# Substitutions in a nanobody against a DUF2019 protein

Our target is a DUF2019 domain-containing protein from Bacillaceae: MQKDTSKLIDEFIKNAVVQGEATLEGNYKKGNNAANKLIKIIDNMKRDINLAEKMIDKLIESNEPNVKIWACSVALDIDYKFKEAEQILEHITNSPELGILSLSAEMVLENHKGEKTT

Our starting binder is this nanobody: QVQLQESGGGLVQAGGSLRLSCTASGRTSSISAVGWFRQAPGKDREFVAAIRWSSGRTDNAGSVKGRFTISRDNAKNTVYLQMNSLKPEDTAVYYCAALVPVRGYPVYFTAYWGQGTQVTVSS

Co-folded model of the target and the binder:
Amino acid sequence: MQKDTSKLIDEFIKNAVVQGEATLEGNYKKGNNAANKLIKIIDNMKRDINLAEKMIDKLIESNEPNVKIWACSVALDIDYKFKEAEQILEHITNSPELGILSLSAEMVLENHKGEKTT
Amino acid sequence: QVQLQESGGGLVQAGGSLRLSCTASGRTSSISAVGWFRQAPGKDREFVAAIRWSSGRTDNAGSVKGRFTISRDNAKNTVYLQMNSLKPEDTAVYYCAALVPVRGYPVYFTAYWGQGTQVTVSS
């Protein structure tokens, strides 16, 4: 159990870093491959909320902007640490030096608000 | 998958104007936002301007505010960057990028980039 959580955290970080780098450099095949691996992990997290909460607690502390974006997206999606996740995404949105990742964070917030209002 | 193609780059004298085009093809109905970015030699890609697909809201980087205008043509799946009062420091390769949600997962995004178009502003 502890090994599985730590392994999933490591895989999440690895693929979020790869997805972020591919996004910044325009390598859509590499980026899509990493995103697909992230989605599989997220599906596992959605089936096991206790696992998801443990992972999110660690992942939102990452130094990697794209790790935070993906982790905060899950947090909003499952309504866990919602206010903290919003604040992190808002900070990234307001960090233009992060380039396209800043826009990604904004679209996460915008699309989540759209889902809630409809 | 979305494919983007930039056009309209070239050589222009300082004070001049250019209009860049970014034409999208493929699964374009899923685009959430399009941005223009530029990369000068030895520098990171920097944000220039973006347009949000649903709201139409736009914004520009401070360095180009008042000089560059982003717009789109809904019918042609094309985003434009009108660049006026060009300066030598605007010289860069200009890229457009589209943010697209992962299918079935509307709050997780991937990006598609064009191949870039060179803009050179001579003094």
């Amino acid at each position: 159990m502890q090994k599985d959580t730590s392994k999933l955290i490591d895989e999440f970080i690895k693929n979020a870093v790869v997805q972020g780098e591919a996004t910044l450099e325009g390598n859509y095949k590499k980026g899509n491959n990493a995103a697909n691996k992230l989605i599989k992990i997220i599906d596992n997290m959605k089936r096991d909320i206790n696992l998801a909460e443990k992972m999110i607690d660690k992942l939102i502390e990452s130094n990697e902007p794209n790790v935070k974006i993906w982790a905060c997206s899950v947090a909003l999606d499952i309504d866990y640490k919602f206010k903290e996740a919003e604040q992190i995404l808002e900070h990234i949105t307001n960090s233009p030096e992060l380039g396209i990742l800043s826009l990604s964070a904004e679209m996460v917030l915008e699309n989540h608000k759209g889902e809630k209002t409809t | 998958q979305v494919q983007l193609q930039e056009s309209g780059g070239g050589l222009v004298q300082a004070g001049g104007s250019l209009r860049l085009s970014c034409t999208a093809s493929g699964r374009t109905s899923s685009i959430s936002a399009v941005g223009w970015f530029r990369q000068a030699p030895g520098k990171d890609r920097e944000f220039v301007a973006a347009i949000r697909w649903s709201s139409g809201r736009t914004d520009n980087a401070g360095s180009v505010k008042g000089r560059f205008t982003i717009s789109r043509d809904n019918a042609k799946n094309t985003v434009y960057l009108q660049m006026n009062s060009l300066k030598p420091e605007d010289t860069a390769v200009y890229y457009c990028a589209a943010l697209v949600p992962v299918r079935g997962y509307p709050v997780y995004f991937t990006a598609y980039w064009g191949q870039g178009t060179q803009v050179t502003v001579s003094s």

Residues are numbered sequentially along each chain, without an antibody numbering scheme. All the structures and binding effects we discuss are computed, so experiments might tell a different story.

The site is mostly helical. On the target, I100, L103 and M107 form a nonpolar patch beside the acidic E106, while I39, I42, W70 and V74 form another near D43 and D77. We compare each mutant with the reference, the best design so far, which is initially the starting nanobody.

## S32Y

The binder bearing S32Y is predicted to underperform the reference. In CDR1, the small S32 rests against the target's M107. Tyrosine keeps that contact and adds hydrogen bonds to the target's E106 and E110. But the pose shifts, and the binder's neighbouring A33 leaves L103 and M107, so the ring may cost more in fit than its bonds return.

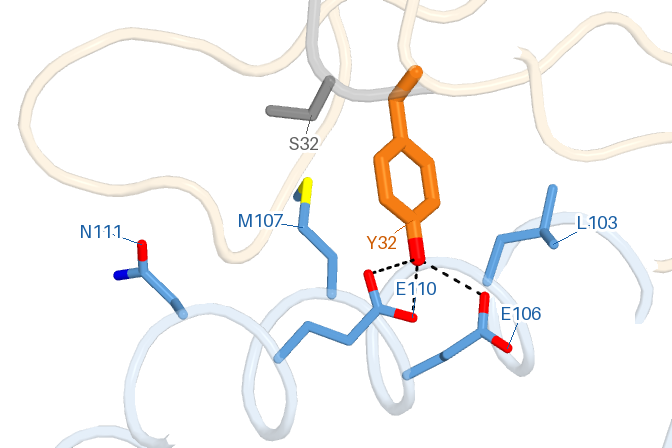
S32Y near the target's E106, M107 and E110, with the old side chain gray, the new one orange and target residues blue. Only one of the repeated predictions is pictured each time, with dashes for its possible hydrogen bonds; the description keeps to bonds found in a majority of the models.

## R52N

The expected effect of R52N on affinity is detrimental. R52, in CDR2, forms a salt bridge with the target's E106 and lies against M107. Asparagine hydrogen-bonds to E106 and E110 but gives up both the charge and the M107 contact, and the binder shifts. Neutral hydrogen bonds seem a poor exchange for a long, positive side chain.

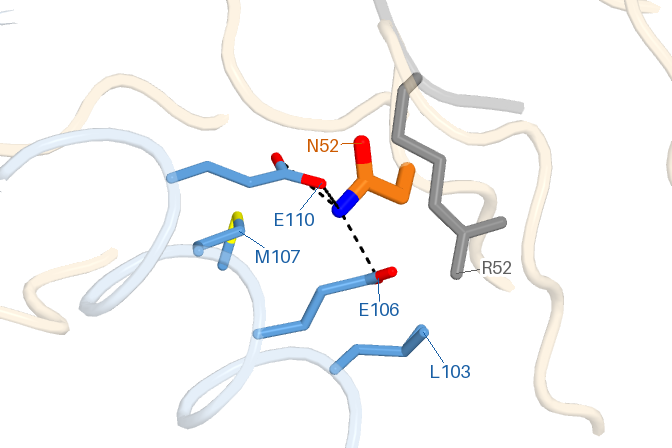
R52N with the target's E106, M107 and E110.

## L99F

For L99F, the prediction is a large loss of affinity. L99, in CDR3, nestles against the target's I100 and L103. Phenylalanine keeps only I100, and as the pose moves, the binder's R57 loses its salt bridge to E106. The ring is still hydrophobic, so shape is the likely problem.

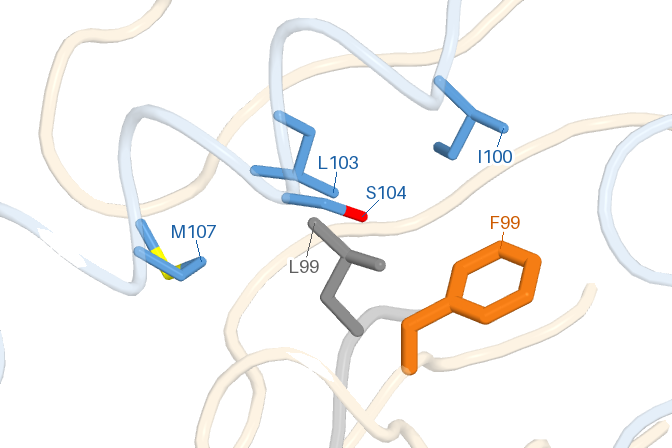
L99F with the target's I100 and L103.

## L99R

With L99R, the binder is predicted to fall far below the reference. Arginine hydrogen-bonds to the target's S104 but abandons I100 and L103, and the binder's A33 loses its packing in the shifted pose. This nonpolar patch probably offers little to compensate a charge.

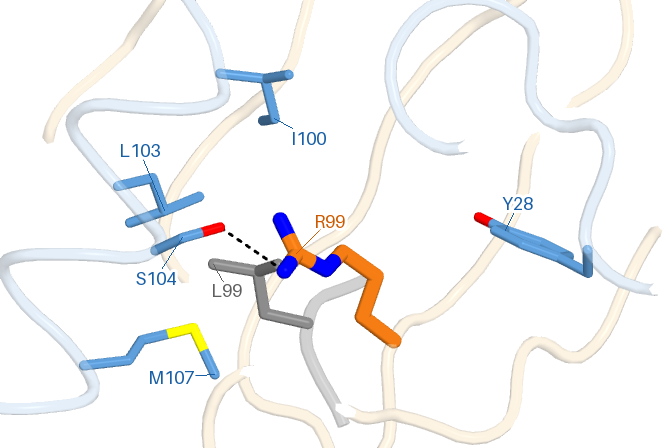
L99R with the target's I100, L103 and S104.

## Y108W

We expect Y108W to be detrimental to affinity. Y108, in CDR3, sits among the target's I39, I42, W70, S73 and V74 and hydrogen-bonds to D77. With tryptophan, the nanobody adopts a different pose, and the new ring meets T23 and I100 instead. Perhaps the larger ring, lacking the hydroxyl, cannot use tyrosine's niche.

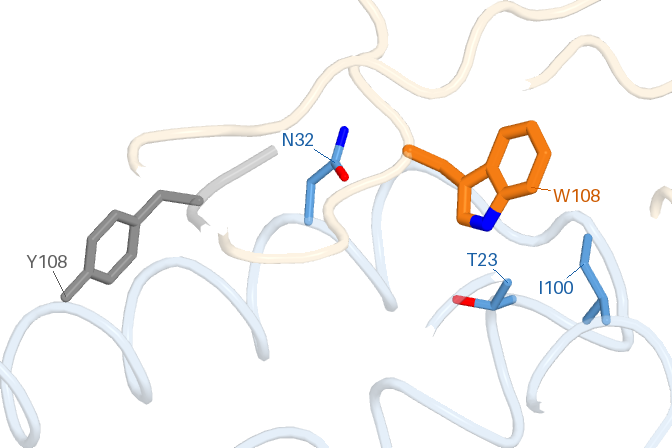
Y108W with the target's T23, N32 and I100, the old binder overlaid on the new pose.

## S32F

The predicted outcome of S32F is a loss of affinity. Where serine meets only M107 on the target, phenylalanine also reaches E106 and E110. Again the pose shifts and the binder's A33 leaves M107. Both aromatics fare worse, with or without a hydroxyl, which points to bulk.

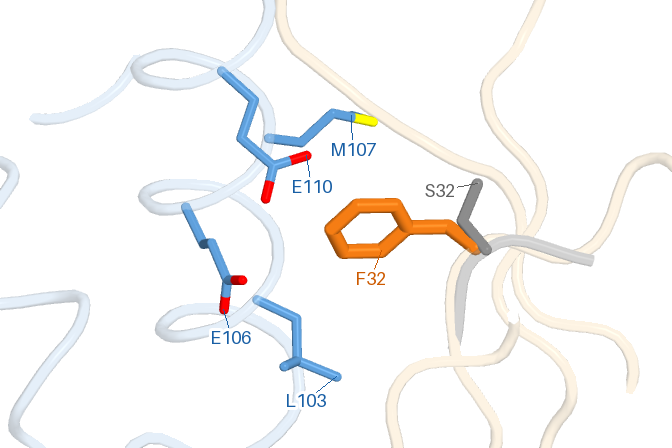
S32F with the target's E106, M107 and E110, the old binder overlaid on the new pose.

## F109W

The F109W mutant underperforms the reference in the prediction. F109, in CDR3, lies against the target's M107, V108 and N111, while its backbone hydrogen-bonds to Q19. Tryptophan ends up at T23 and Y28 in another pose altogether, suggesting that the original space does not suit a larger ring.

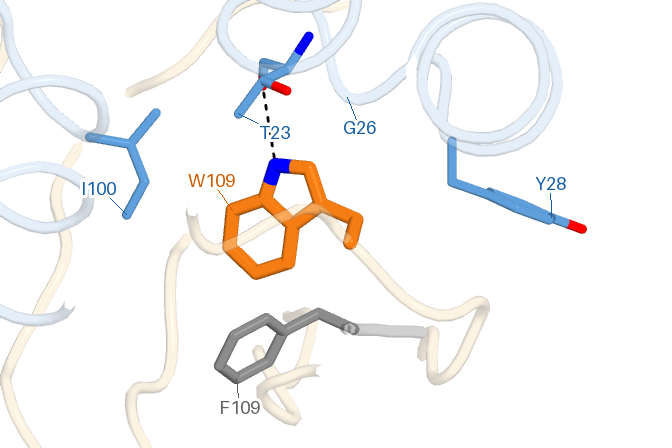
F109W with the target's T23 and Y28, the old binder overlaid on the new pose.

## T110D

The computed effect of T110D on affinity is unfavorable. T110, in CDR3, only grazes the target's Q19, N32 and A35. Aspartate leans on Y28, while the binder's Y108 loses I39 and its P106 loses a backbone hydrogen bond to N111. A charge here may unsettle the surrounding loop.

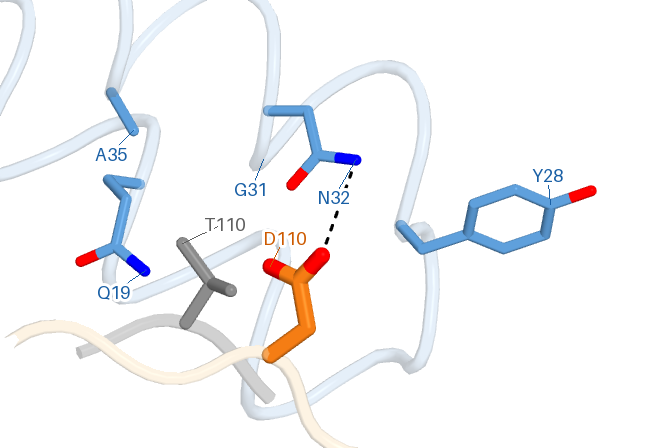
T110D with the target's Q19, Y28, N32 and A35.

## A33I

For A33I, the model forecasts a loss of affinity. Isoleucine touches the same target residues as this CDR1 alanine, L103 and M107. Yet the pose shifts, and the binder's F37 and L99 both lose I100. The extra volume plausibly wedges the surfaces apart.

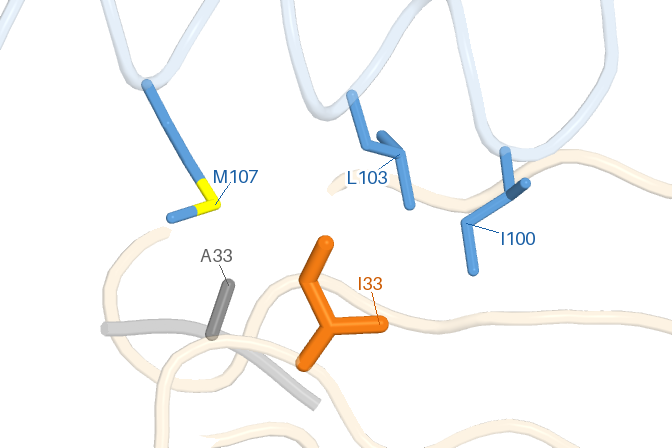
A33I with the target's I100, L103 and M107.

## L99E

The binder carrying L99E is predicted to do far worse than the reference. Glutamate trades the target's I100 and L103 for M107, and the binder's S32 and A33 lose M107 as the pose moves. A ring and both charges have now fared badly here, so leucine's shape and nonpolar character both seem to matter.

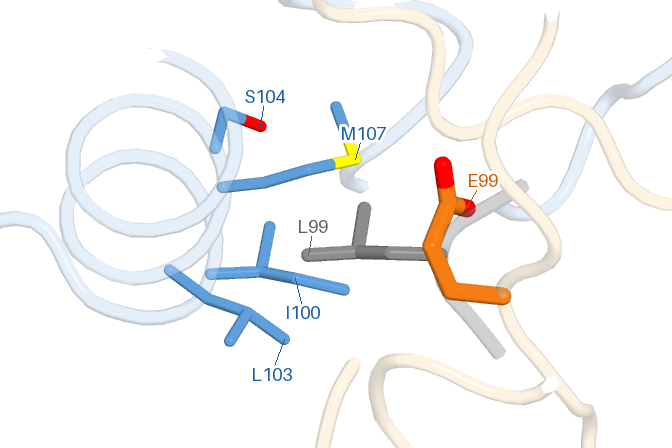
L99E with the target's I100, L103 and M107.

## Y108D

The expected effect of Y108D on affinity is strongly detrimental. In a shifted pose, aspartate touches only the target's A35 and W70, losing most of tyrosine's packing and the bond to D77. A short acid is probably ill suited to a nonpolar niche bordered by another acid.

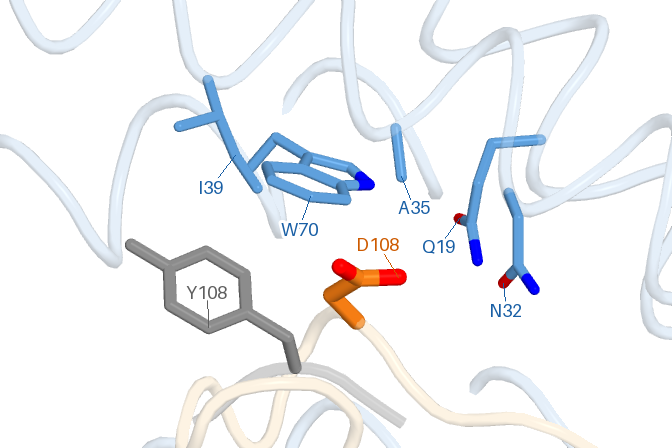
Y108D with the target's A35, I39 and W70, the old binder overlaid on the new pose.

## Y105R

For Y105R, the prediction is a gain of affinity. Y105, in CDR3, lies against the target's I39 and hydrogen-bonds to D43. Arginine merely brushes I42, K46 and D77, while the binder's P106 settles against I42, S73 and V74. A positive charge near two acids may help, but no salt bridge appears, and the contacts do not clearly explain the gain. We carry Y105R forward as the reference.

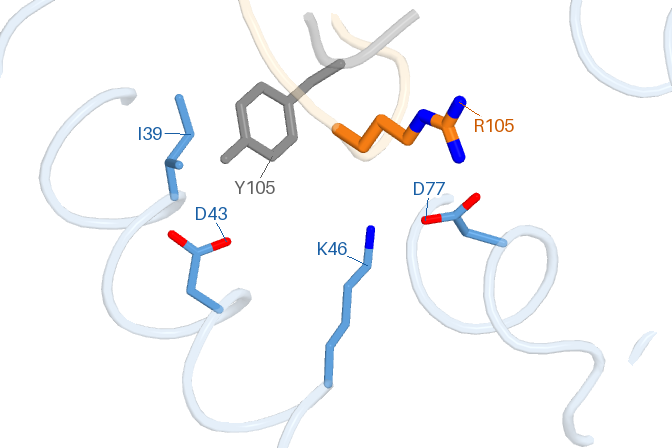
Y105R with the target's I39, D43, K46 and D77.

## V107G

Adding V107G gives a binder predicted to outperform this new reference. V107, in CDR3, touches the target's N111 and makes a backbone hydrogen bond to S73. Glycine keeps only the bond, and the binder's P106 gives up its recent packing. In exchange, the binder's V102 reaches A35 and W70, and its R103 hydrogen-bonds to N36. Glycine's small size and flexibility may let the loop seat better. The reference now carries Y105R/V107G.

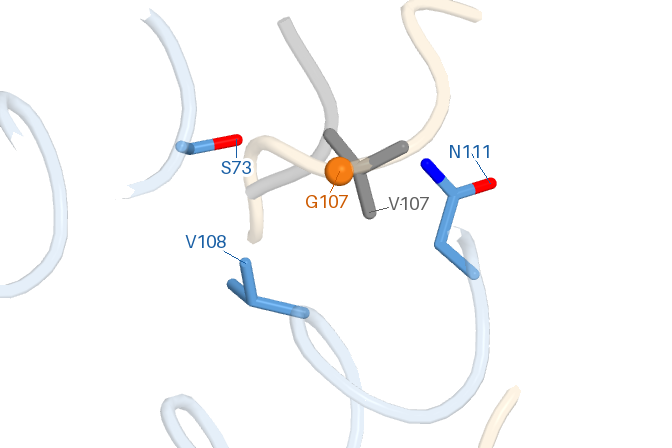
V107G with the target's S73, V108 and N111.

## F109A

We expect F109A to be very detrimental to affinity. In the reference, F109 still packs against the target's M107 and V108 and bonds through its backbone to Q19. Alanine scarcely reaches Y28 and N32, in a different pose. Together with the tryptophan result, this suggests that a ring of phenylalanine's size helps hold the binder in place.

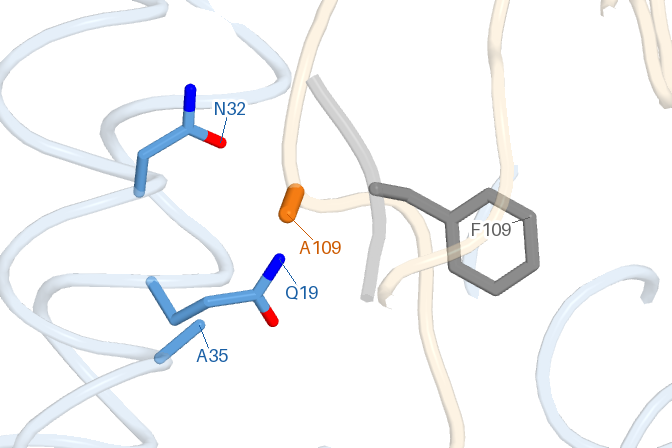
F109A with the target's Q19, N32 and A35, the old binder overlaid on the new pose.

## R105K

For R105K, the prediction is essentially no change in affinity. With G107 present, the binder's R105 now lies on the target's I39 and forms a salt bridge with D43. Lysine does both too, although V102 and R103 lose their newly gained contacts. Either long, positive side chain appears to serve, and the reference keeps arginine.

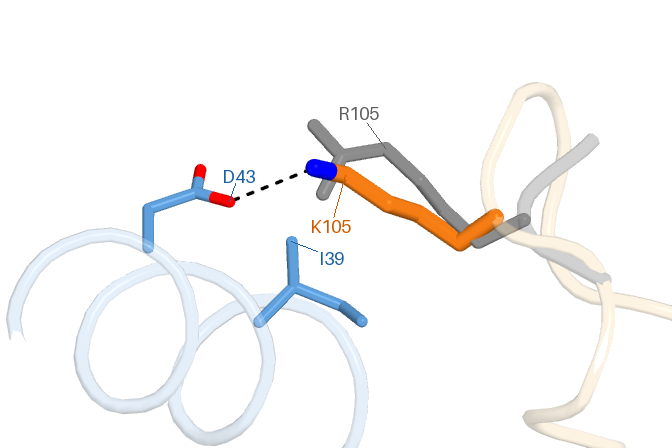
R105K with the target's I39 and D43.

## What this target wants

The best design overall is Y105R/V107G, with a confidently modelled interface and predicted binding far better than at the start: QVQLQESGGGLVQAGGSLRLSCTASGRTSSISAVGWFRQAPGKDREFVAAIRWSSGRTDNAGSVKGRFTISRDNAKNTVYLQMNSLKPEDTAVYYCAALVPVRGRPGYFTAYWGQGTQVTVSS

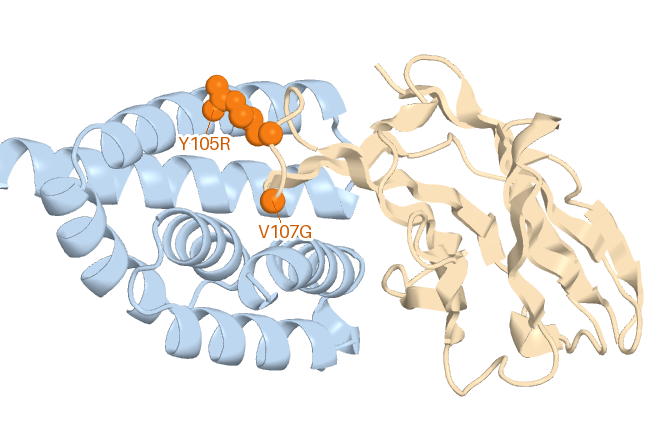
The whole final complex, with the target pale blue, the binder pale orange and the side chains that differ from the start as orange spheres.

The predictions favor an interface carried largely by closely fitting CDR3 side chains. The binder's L99 covers the target's I100 and L103, its F109 meets M107 and V108, and its Y108 fills the niche around I39 and W70 while bonding to D77. The framework's F37 and W113 also pack against I100, though neither is varied here.

Around that core, the predictions favor positive charge facing the target's acids, with the binder's R52 at E106 and arginine or lysine at position 105 beside D43. They also favor small residues at binder positions 32 and 33 and, alongside R105, glycine at 107.

They argue against added bulk at binder positions 32, 33, 99, 108 and 109, either charge at 99, aspartate at 108 or 110, and removing the ring at 109. Against this target, a new hydrogen bond is not expected to pay for disturbing the nonpolar fit.